User: Which surface does this minibinder cover on its target, a LacI family DNA-binding transcriptional regulator from Gelidibacter?

Target: MHPEAITLKKISRLSGYSVSTVSKALNDKKDISIETRATILNIAKAHNYVPNYYAIALRKQQTKTLALIIPQTSDEFYGQLLSEIQNMTFDLGYRLLVFQSFESIQKEKDCFKIINDGSVNGVLIITTLNNECLIKKLEVENMLPTVLWTLEGEIVDNNLILEETKIYFNQLLDKIF

Starting binder: MIEALKFILKELKAEFRMLFDLAMEARRNGNTEEYEKFKAEAQEVQDRYFEIKARLEEAEEEEEEEAQ

Co-folded model of the target and the binder:
């Protein structure tokens, strides 16, 4: 089958450090001296320590996936927004699911139904519609971090577009983290 | 213990945001080596953040149950 995976408790016994210190050394690089970390890492490596990433993800309910709801990607302006949002999502280490609403309230609702299955950790919705009340209700009902970006005027400066995109993406990060 | 966990989460969030910004700037500057370094460091802080957040949520649930 496979070798039995060593536990933090066994590493603690082998290293002589507390379970808390072992956990910090394997997961937190700033609170532990370089010498202590090296000792613990050598023991963990020698004994094939492999964190159970699937169990950790399920327990934290972190899928590392964001959803973007955007009117349409064929428009040059929305294409630039998509490109920047995808880049920032990739910088985060997350995947991006993209949905097109075509400025339809019903399609926005349908998108929320699709992603309300635990598959995403947060939603950024870009809209030209006056739907703030609806989106806030959907956020609460689905318990899904949601940021609404309503485009009410023309944004004519590409540098301002990049800064606006960063602002809304950071708002989403604040809700997830 | 709950207040200590909240303080740690605040510090981890700030550290993550700084590393995320550094990774983004490295990407925009075409500095692939710095990008990969900062991204990896940000990922480690992100993982630690959620570990501590889960511990805080468990502690808060236990305190609420004992108070009832």
């Amino acid at each position: 089958m496979h070798p039995e995976a060593i536990t933090l408790k066994k590493i603690s016994r082998l290293s002589g450090y507390s379970v808390s210190t072992v956990s910090k050394a394997l997961n937190d690089k700033k609170d532990i001296s370089i010498e202590t970390r090296a000792t613990i890492l050598n023991i963990a490596k020698a004994h094939n320590y492999v964190p159970n990433y699937y169990a950790i993800a399920l327990r934290k309910q972190q899928t590392k996936t964001l959803a973007l709801i955007i009117p349409q990607t064929s428009d040059e302006f929305y294409g630039q927004l998509l490109s920047e949002i995808q880049n920032m999502t990739f910088d985060l280490g997350y995947r991006l699911l993209v949905f097109q609403s075509f400025e339809s309230i019903q399609k926005e609702k349908d998108c929320f139904k699709i992603i309300n299955d635990g598959s995403v950790n947060g939603v950024l919705i870009i809209t030209t519609l006056n739907n703030e009340c609806l989106i806030k209700k959907l956020e609460v009902e689905n318990m899904l971090p949601t940021v609404l970006w309503t485009l009410e005027g023309e944004i004519v400066d590409n540098n301002l577009i990049l800064e606006e995109t960063k602002i809304y993406f950071n708002q989403l990060l604040d809700k997830i983290f | 213990m709950i207040e200590a966990l909240k303080f740690i989460l605040k510090e981890l969030k700030a550290e993550f945001r700084m590393l995320f910004d550094l990774a983004m700037e490295a990407r925009r500057n075409g500095n692939t080596e710095e990008y990969e370094k900062f991204k990896a460091e940000a990922q480690e802080v992100q993982d630690r953040y959620f570990e501590i957040k889960a511990r805080l949520e468990e502690a808060e649930e236990e305190e609420e149950e004992e108070a009832q």

Reply: Its two helices cover a mostly helical patch, around target residues E84 to L92 and K166 to F177, where hydrophobic and charged side chains mix. All structures and binding effects here are computed, and none is an experimental measurement. Each variant is compared with the parent sequence, the best design up to that point.

User: Binder Q46 hydrogen-bonds to the backbone of target L92 and rests against F177. Assume Q46R is introduced. Is binding predicted to drop?

Reply: Yes, it is predicted to drop. Arginine keeps the hydrogen bond and adds contact with target Y94, but sits near the positive K64. The pose shifts, and salt bridges to target K64 and E84 disappear. Charge repulsion is a likely cause.

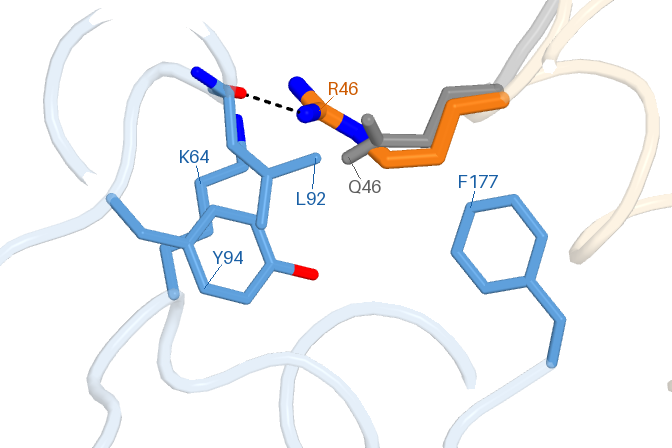
Q46R beside target K64, L92, Y94 and F177, with the old side chain gray, the new one orange and target residues blue. In every panel, a dashed line is a polar contact in that particular model; the text goes by what most predictions agree on, which may be fewer bonds.

User: Binder L56 has no lasting target contact. True or false: L56K strengthens binding.

Reply: False; predicted binding gets weaker. Lysine makes no lasting contact either, yet the pose shifts, costing binder R17 its hydrogen bond to target N170 and R28 its salt bridge to E84. The effect seems indirect, perhaps through packing between the binder's helices.

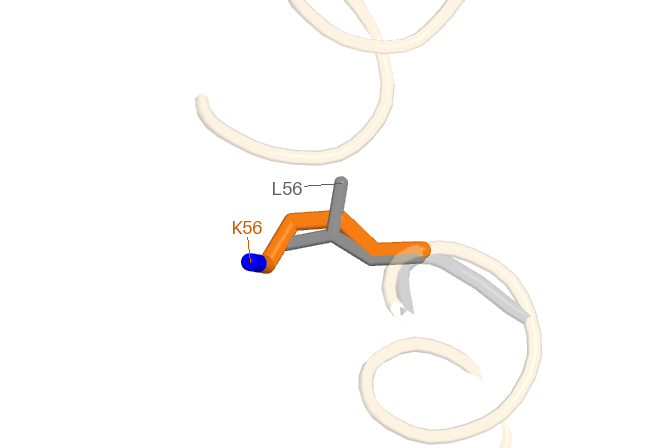
L56K, with no target residue near enough to draw.

User: Binder R27 lies against target N87 and forms a salt bridge with D91, while E51 and E58 make no steady contact. True or false: R27I+E51L+E58D makes a weaker binder.

Reply: True, it is predicted to be much weaker, and no reliable binding arrangement emerges. Isoleucine cannot pair with the negative D91, which plausibly matters, though the edits are not separated.

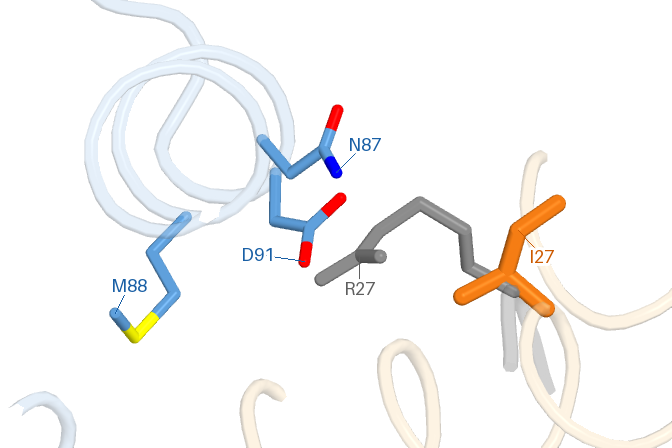
R27I overlaid on the parent pose, near target N87, M88 and D91.

User: Assume R27Y+E44D+E51L is introduced, again replacing the arginine at target D91 and two glutamates without steady contacts. Is binding predicted to drop?

Reply: Yes, it is predicted to drop sharply, and the binder's placement is uncertain. Tyrosine can donate a hydrogen bond but has no positive charge. The lost salt bridge is suspect again, although both variants also share E51L.

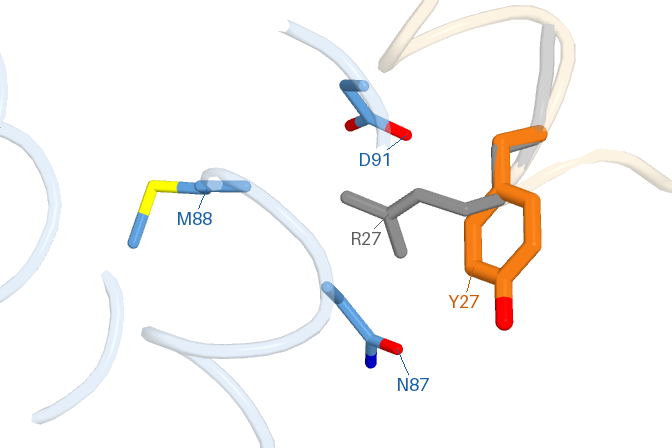
R27Y overlaid on the parent pose, near target N87, M88 and D91.

User: Besides R27's grip on target D91, binder K39 hydrogen-bonds to the F90 backbone, and F50 meets Q62 and F177. True or false: R27N+K39L+F50N strengthens binding.

Reply: False; predicted binding gets far weaker, with no dependable pose. The variant gives up two positive side chains and an aromatic ring, so several losses may add together.

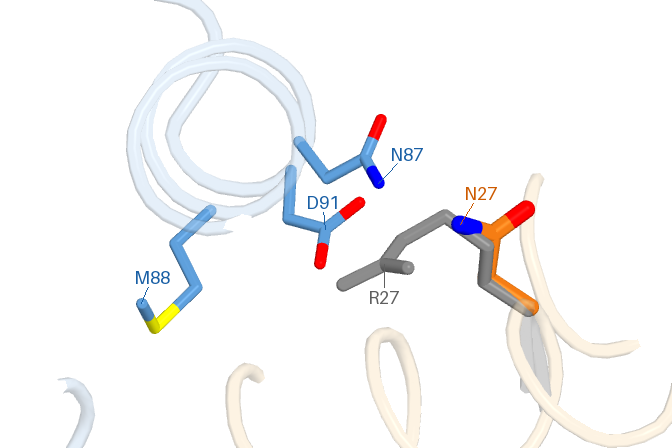
R27N overlaid on the parent pose, near target N87, M88 and D91.

User: Binder Y49 rests on target F177, K53 grazes I176, and E57 has no steady contact. True or false: Y49F+K53R+E57F makes a weaker binder.

Reply: False, it is predicted to be stronger, and becomes the parent sequence. F49 keeps the contact with target F177, R53 hydrogen-bonds to the I176 backbone, and F57 meets R59, although binder D21 loses its salt bridge to K166. Arginine's longer reach and the added ring may both help, but neither is tested alone.

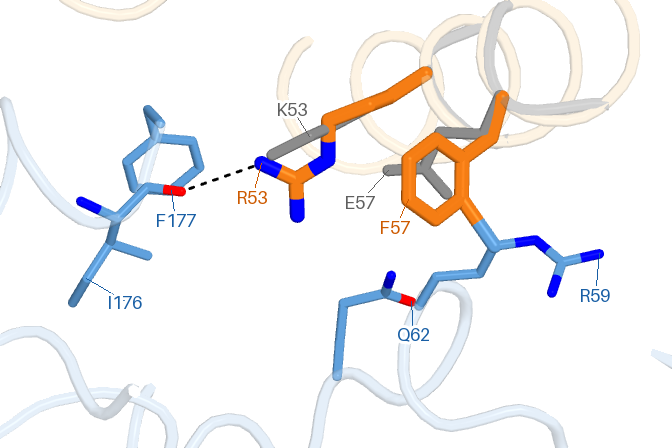
E57F and K53R with target R59, Q62, I176 and F177.

User: Binder A23 makes no steady target contact. Assume A23V is introduced. Is binding predicted to drop?

Reply: No, it is predicted to rise, and the edit is carried forward. Valine reaches target D91, while binder F16, F20 and M24 gain contacts with L173, M88 and D91, respectively. The slightly larger side chain probably fills a gap and settles the first helix against the target.

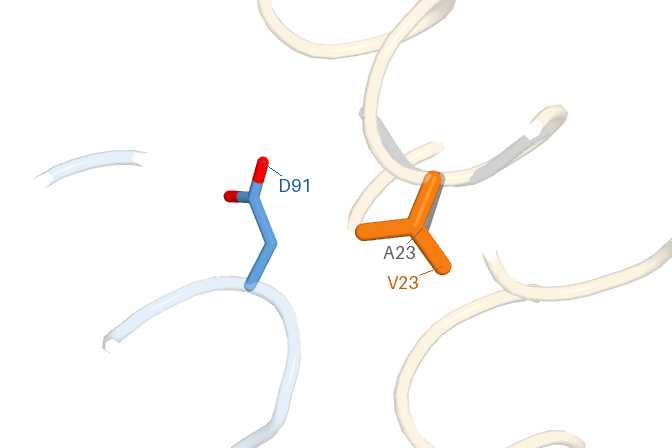
A23V next to target D91.

User: Binder F16 nestles against target L92, L173 and F177, F49 touches F177, and F57 touches A55 and R59. True or false: F16Y+F49I+F57L strengthens binding.

Reply: False; predicted binding gets weaker. I49 still meets target F177, but Y16 loses L173 and L57 has no steady partner. The pose shifts, and salt bridges from binder K13 and D47 disappear. Tyrosine's hydroxyl may suit this hydrophobic patch poorly, though the other edits could contribute.

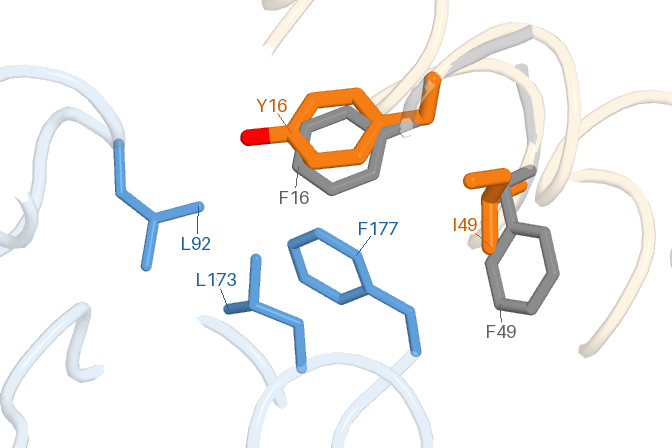
F16Y and F49I with target L92, L173 and F177.

User: Next to F16 and its hydrophobic patch, binder R17 touches target N170 and pairs with D174. F50 meets Q62 and F177. True or false: F16L+R17L+F50E makes a weaker binder.

Reply: True, it is predicted to be far weaker. The binder adopts a different pose, with both leucines at target V140, L17 also at E141, and E50 without a steady contact. Removing both rings around target F177 probably helps undo the original fit.

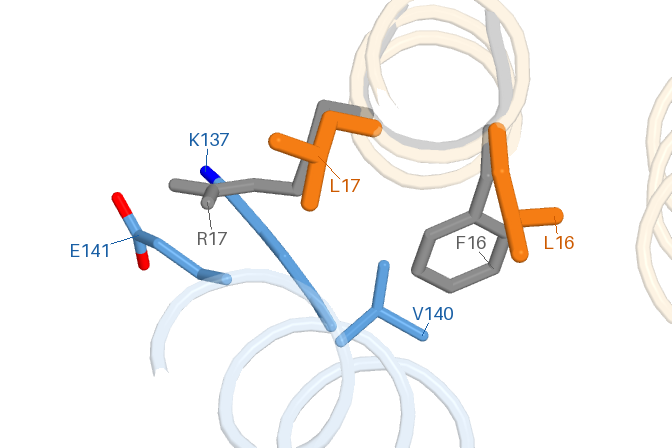
R17L and F16L with target K137, V140 and E141.

User: Assume F16T+R28A+F49M is introduced. Binder F16 and F49 both meet target F177, and R28 currently has no steady contact. Is binding predicted to drop?

Reply: Yes, a large drop is predicted. M49 keeps target F177, but T16 only brushes it and no longer reaches L92 or L173. Salt bridges from binder K13 and R27 also go. Threonine is probably too small and polar for this patch, although its effect is not isolated.

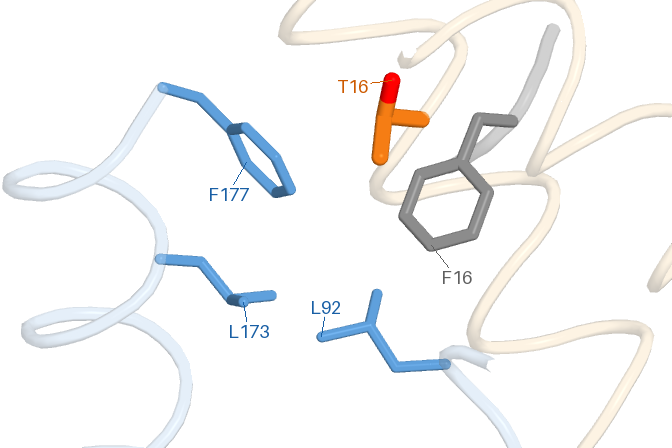
F16T with target L92, L173 and F177.

User: Binder K39 hydrogen-bonds to the target F90 backbone, I52 has no steady contact, and Q68 touches target V19 and S20. True or false: K39R+I52T+Q68N strengthens binding.

Reply: True, predicted binding improves, making this the parent sequence. R39 keeps the hydrogen bond, while T52 and N68 have no lasting partners. Binder K13 gains contact with target F177 but loses its D174 salt bridge. Arginine offers more hydrogen-bond donors than lysine, but the contacts do not clearly explain the gain.

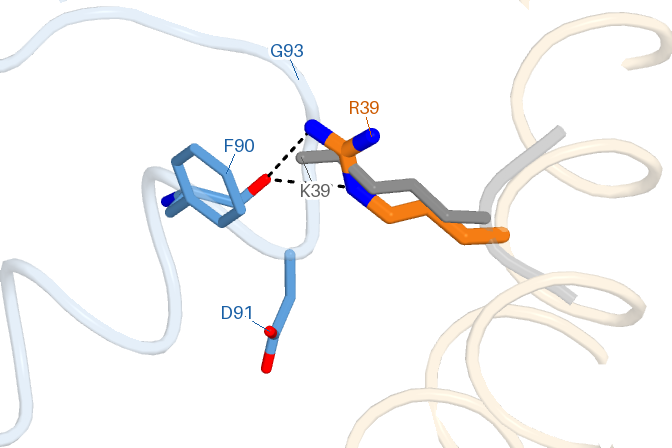
K39R with target F90, D91 and G93.

User: Binder E61 has no lasting target contact. True or false: E61I makes a weaker binder.

Reply: False; predicted binding barely shifts, so the parent sequence stays. Isoleucine finds no steady partner either, which probably explains the indifference. Salt bridges from binder K13 to target D174 and R28 to E84 reappear without a clear benefit.

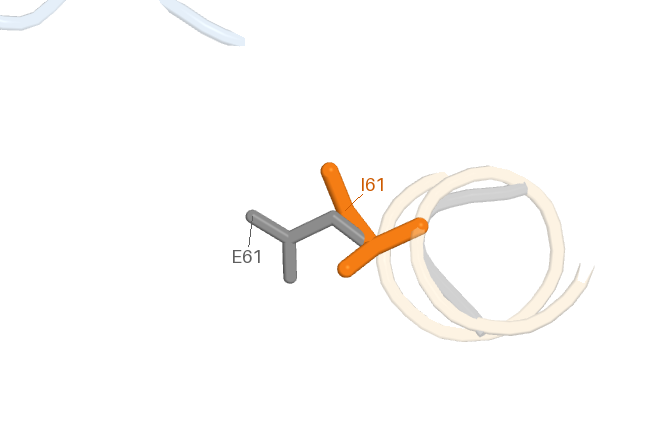
E61I, with no target residue near enough to draw.

User: Binder R27 now pairs with target E84 and D91, Q46 bonds to the L92 backbone and touches F177, and F50 meets Q62 and F177. Assume R27Y+Q46I+F50R is introduced. Is binding predicted to drop?

Reply: Yes, it is predicted to drop steeply, with no trustworthy pose. Tyrosine cannot form the salt bridges, isoleucine's side chain cannot hydrogen-bond, and arginine puts a charge where a ring lay. Any of these could contribute.

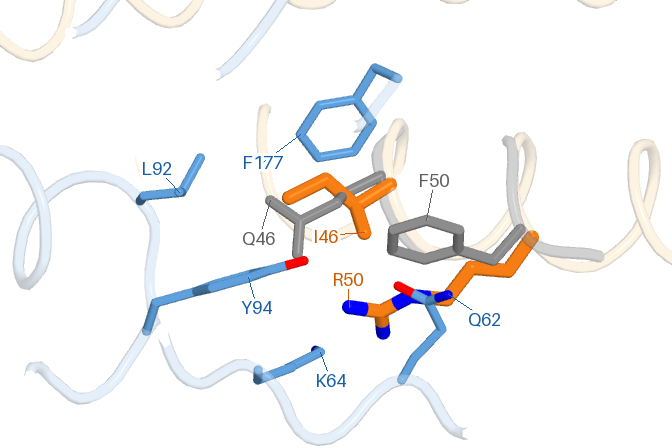
F50R and Q46I overlaid on the parent pose, near target Q62, K64, L92, Y94 and F177.

User: Binder R17 bonds to target N170 and D174, M24 lies against M88 and K166, and Q43 skims K64, L92 and G93. True or false: R17F+M24V+Q43F strengthens binding.

Reply: True, predicted binding improves, and all three edits enter the parent sequence. F17 lies across target N170, L173 and D174, F43 covers L92 and G93, and V24 only grazes M88 and D91. Binder K13 pairs with D174 again, and D21 with K166. The rings probably bury more surface while K13 supplies the charge R17 provided, though the credit cannot be divided.

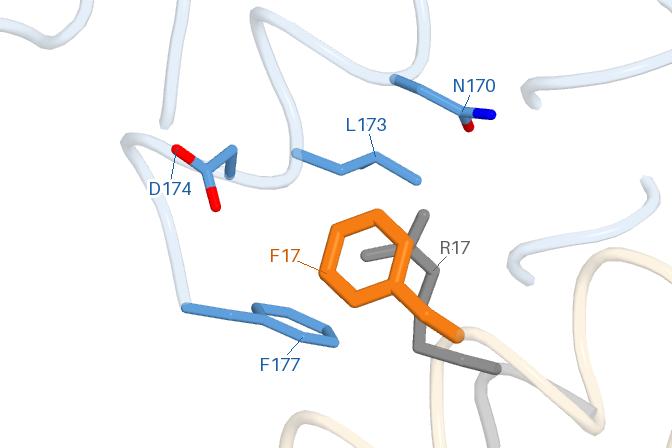
R17F with target N170, L173, D174 and F177.

User: Binder K6 has no steady contact, F17 covers target N170, L173 and D174, and R27 pairs with E84 and D91. True or false: K6I+F17W+R27K makes a weaker binder.

Reply: True, it is predicted to be weaker. I6 has no steady partner and W17 keeps the same neighbors, but K27 holds only target D91, losing E84 and N87. The pose shifts, and binder F20 leaves target M88. Lysine may be unable to span both acids as arginine does, or tryptophan may be too bulky.

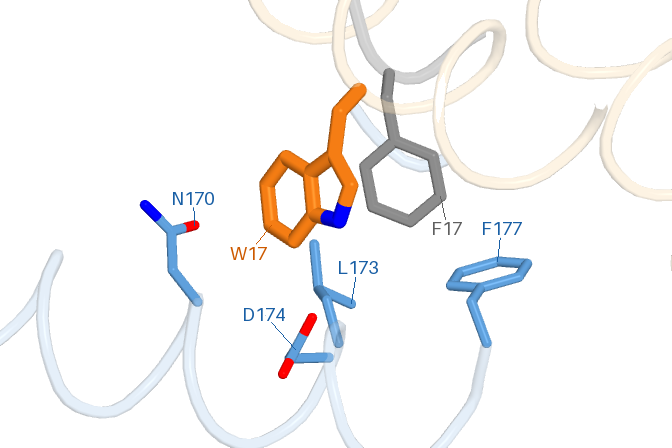
F17W with target N170, L173, D174 and F177.

User: Binder F57 now rests against target L58. Assume F57A is introduced. Is binding predicted to drop?

Reply: No, it is predicted to stay about level, and the parent sequence is kept. Alanine loses the contact and the pose shifts, suggesting that this peripheral ring adds little in the current design.

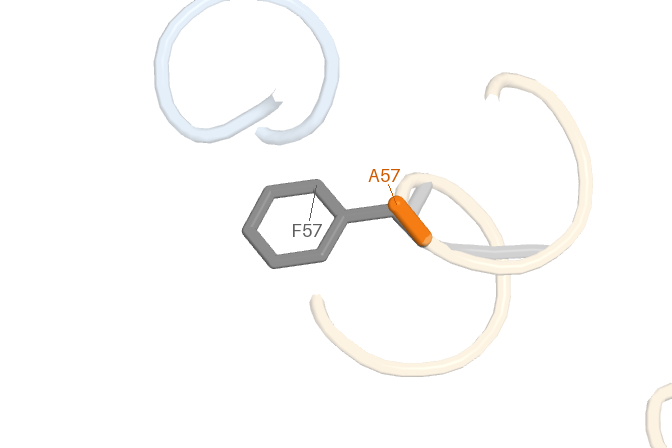
F57A, with no target residue near enough to draw.

User: Binder D21 pairs with target K166, R27 with E84 and D91, and Y35 hydrogen-bonds to D91. True or false: D21P+R27K+Y35F strengthens binding.

Reply: False; predicted binding gets much weaker. P21 loses target K166, K27 keeps only D91, and F35, lacking the hydroxyl, just brushes F90 and D91. The pose shifts too. Proline may distort the first helix, compounding the loss of polar contacts.

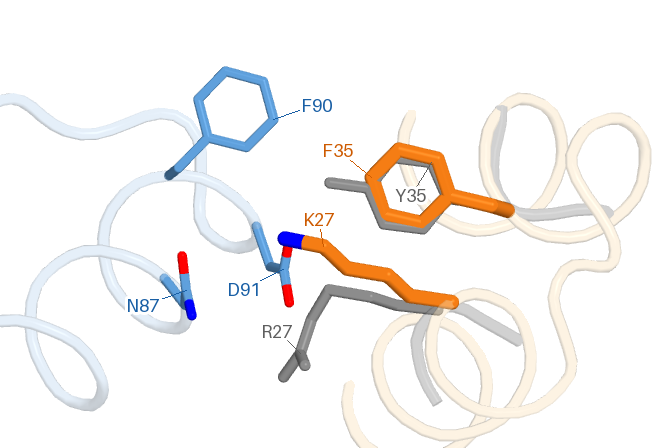
R27K and Y35F with target N87, F90 and D91.

User: Which design comes out best overall?

Reply: The one combining Y49F+K53R+E57F, A23V, K39R+I52T+Q68N and R17F+M24V+Q43F. It is predicted to bind far better than the start, with a confidently modelled interface.

Final binder: MIEALKFILKELKAEFFMLFDLVVEARRNGNTEEYEKFRAEAFEVQDRFFETRARLFEAEEEEEEEAN

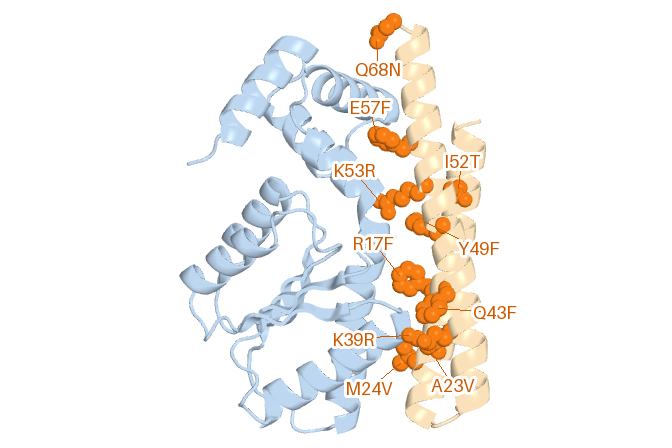
The final complex, with the target pale blue, the binder pale orange and side chains that differ from the start as orange spheres.

User: What does this target want from a binder?

Reply: The predictions favor a hydrophobic center with polar anchors around it. Binder phenylalanines at 16, 17, 20, 43, 49 and 50 cover the surface around target M88, L92, L173 and F177. Target D91 is met by a small hydrophobic valine at 23, a tyrosine hydroxyl at 35 and arginine at 27, which also reaches E84. Binder R39, Q46 and R53 donate hydrogen bonds to the target backbone, while K13, D21 and R28 complement target D174, K166 and E84. Binder positions 57 and 61 look tolerant.

The predictions disfavor arginine at 46, near target K64, and lysine at 56. Every variant replacing binder F16, R27 or F50 also has weaker predicted binding, as does the one with proline in the first helix, though those edits always come with others.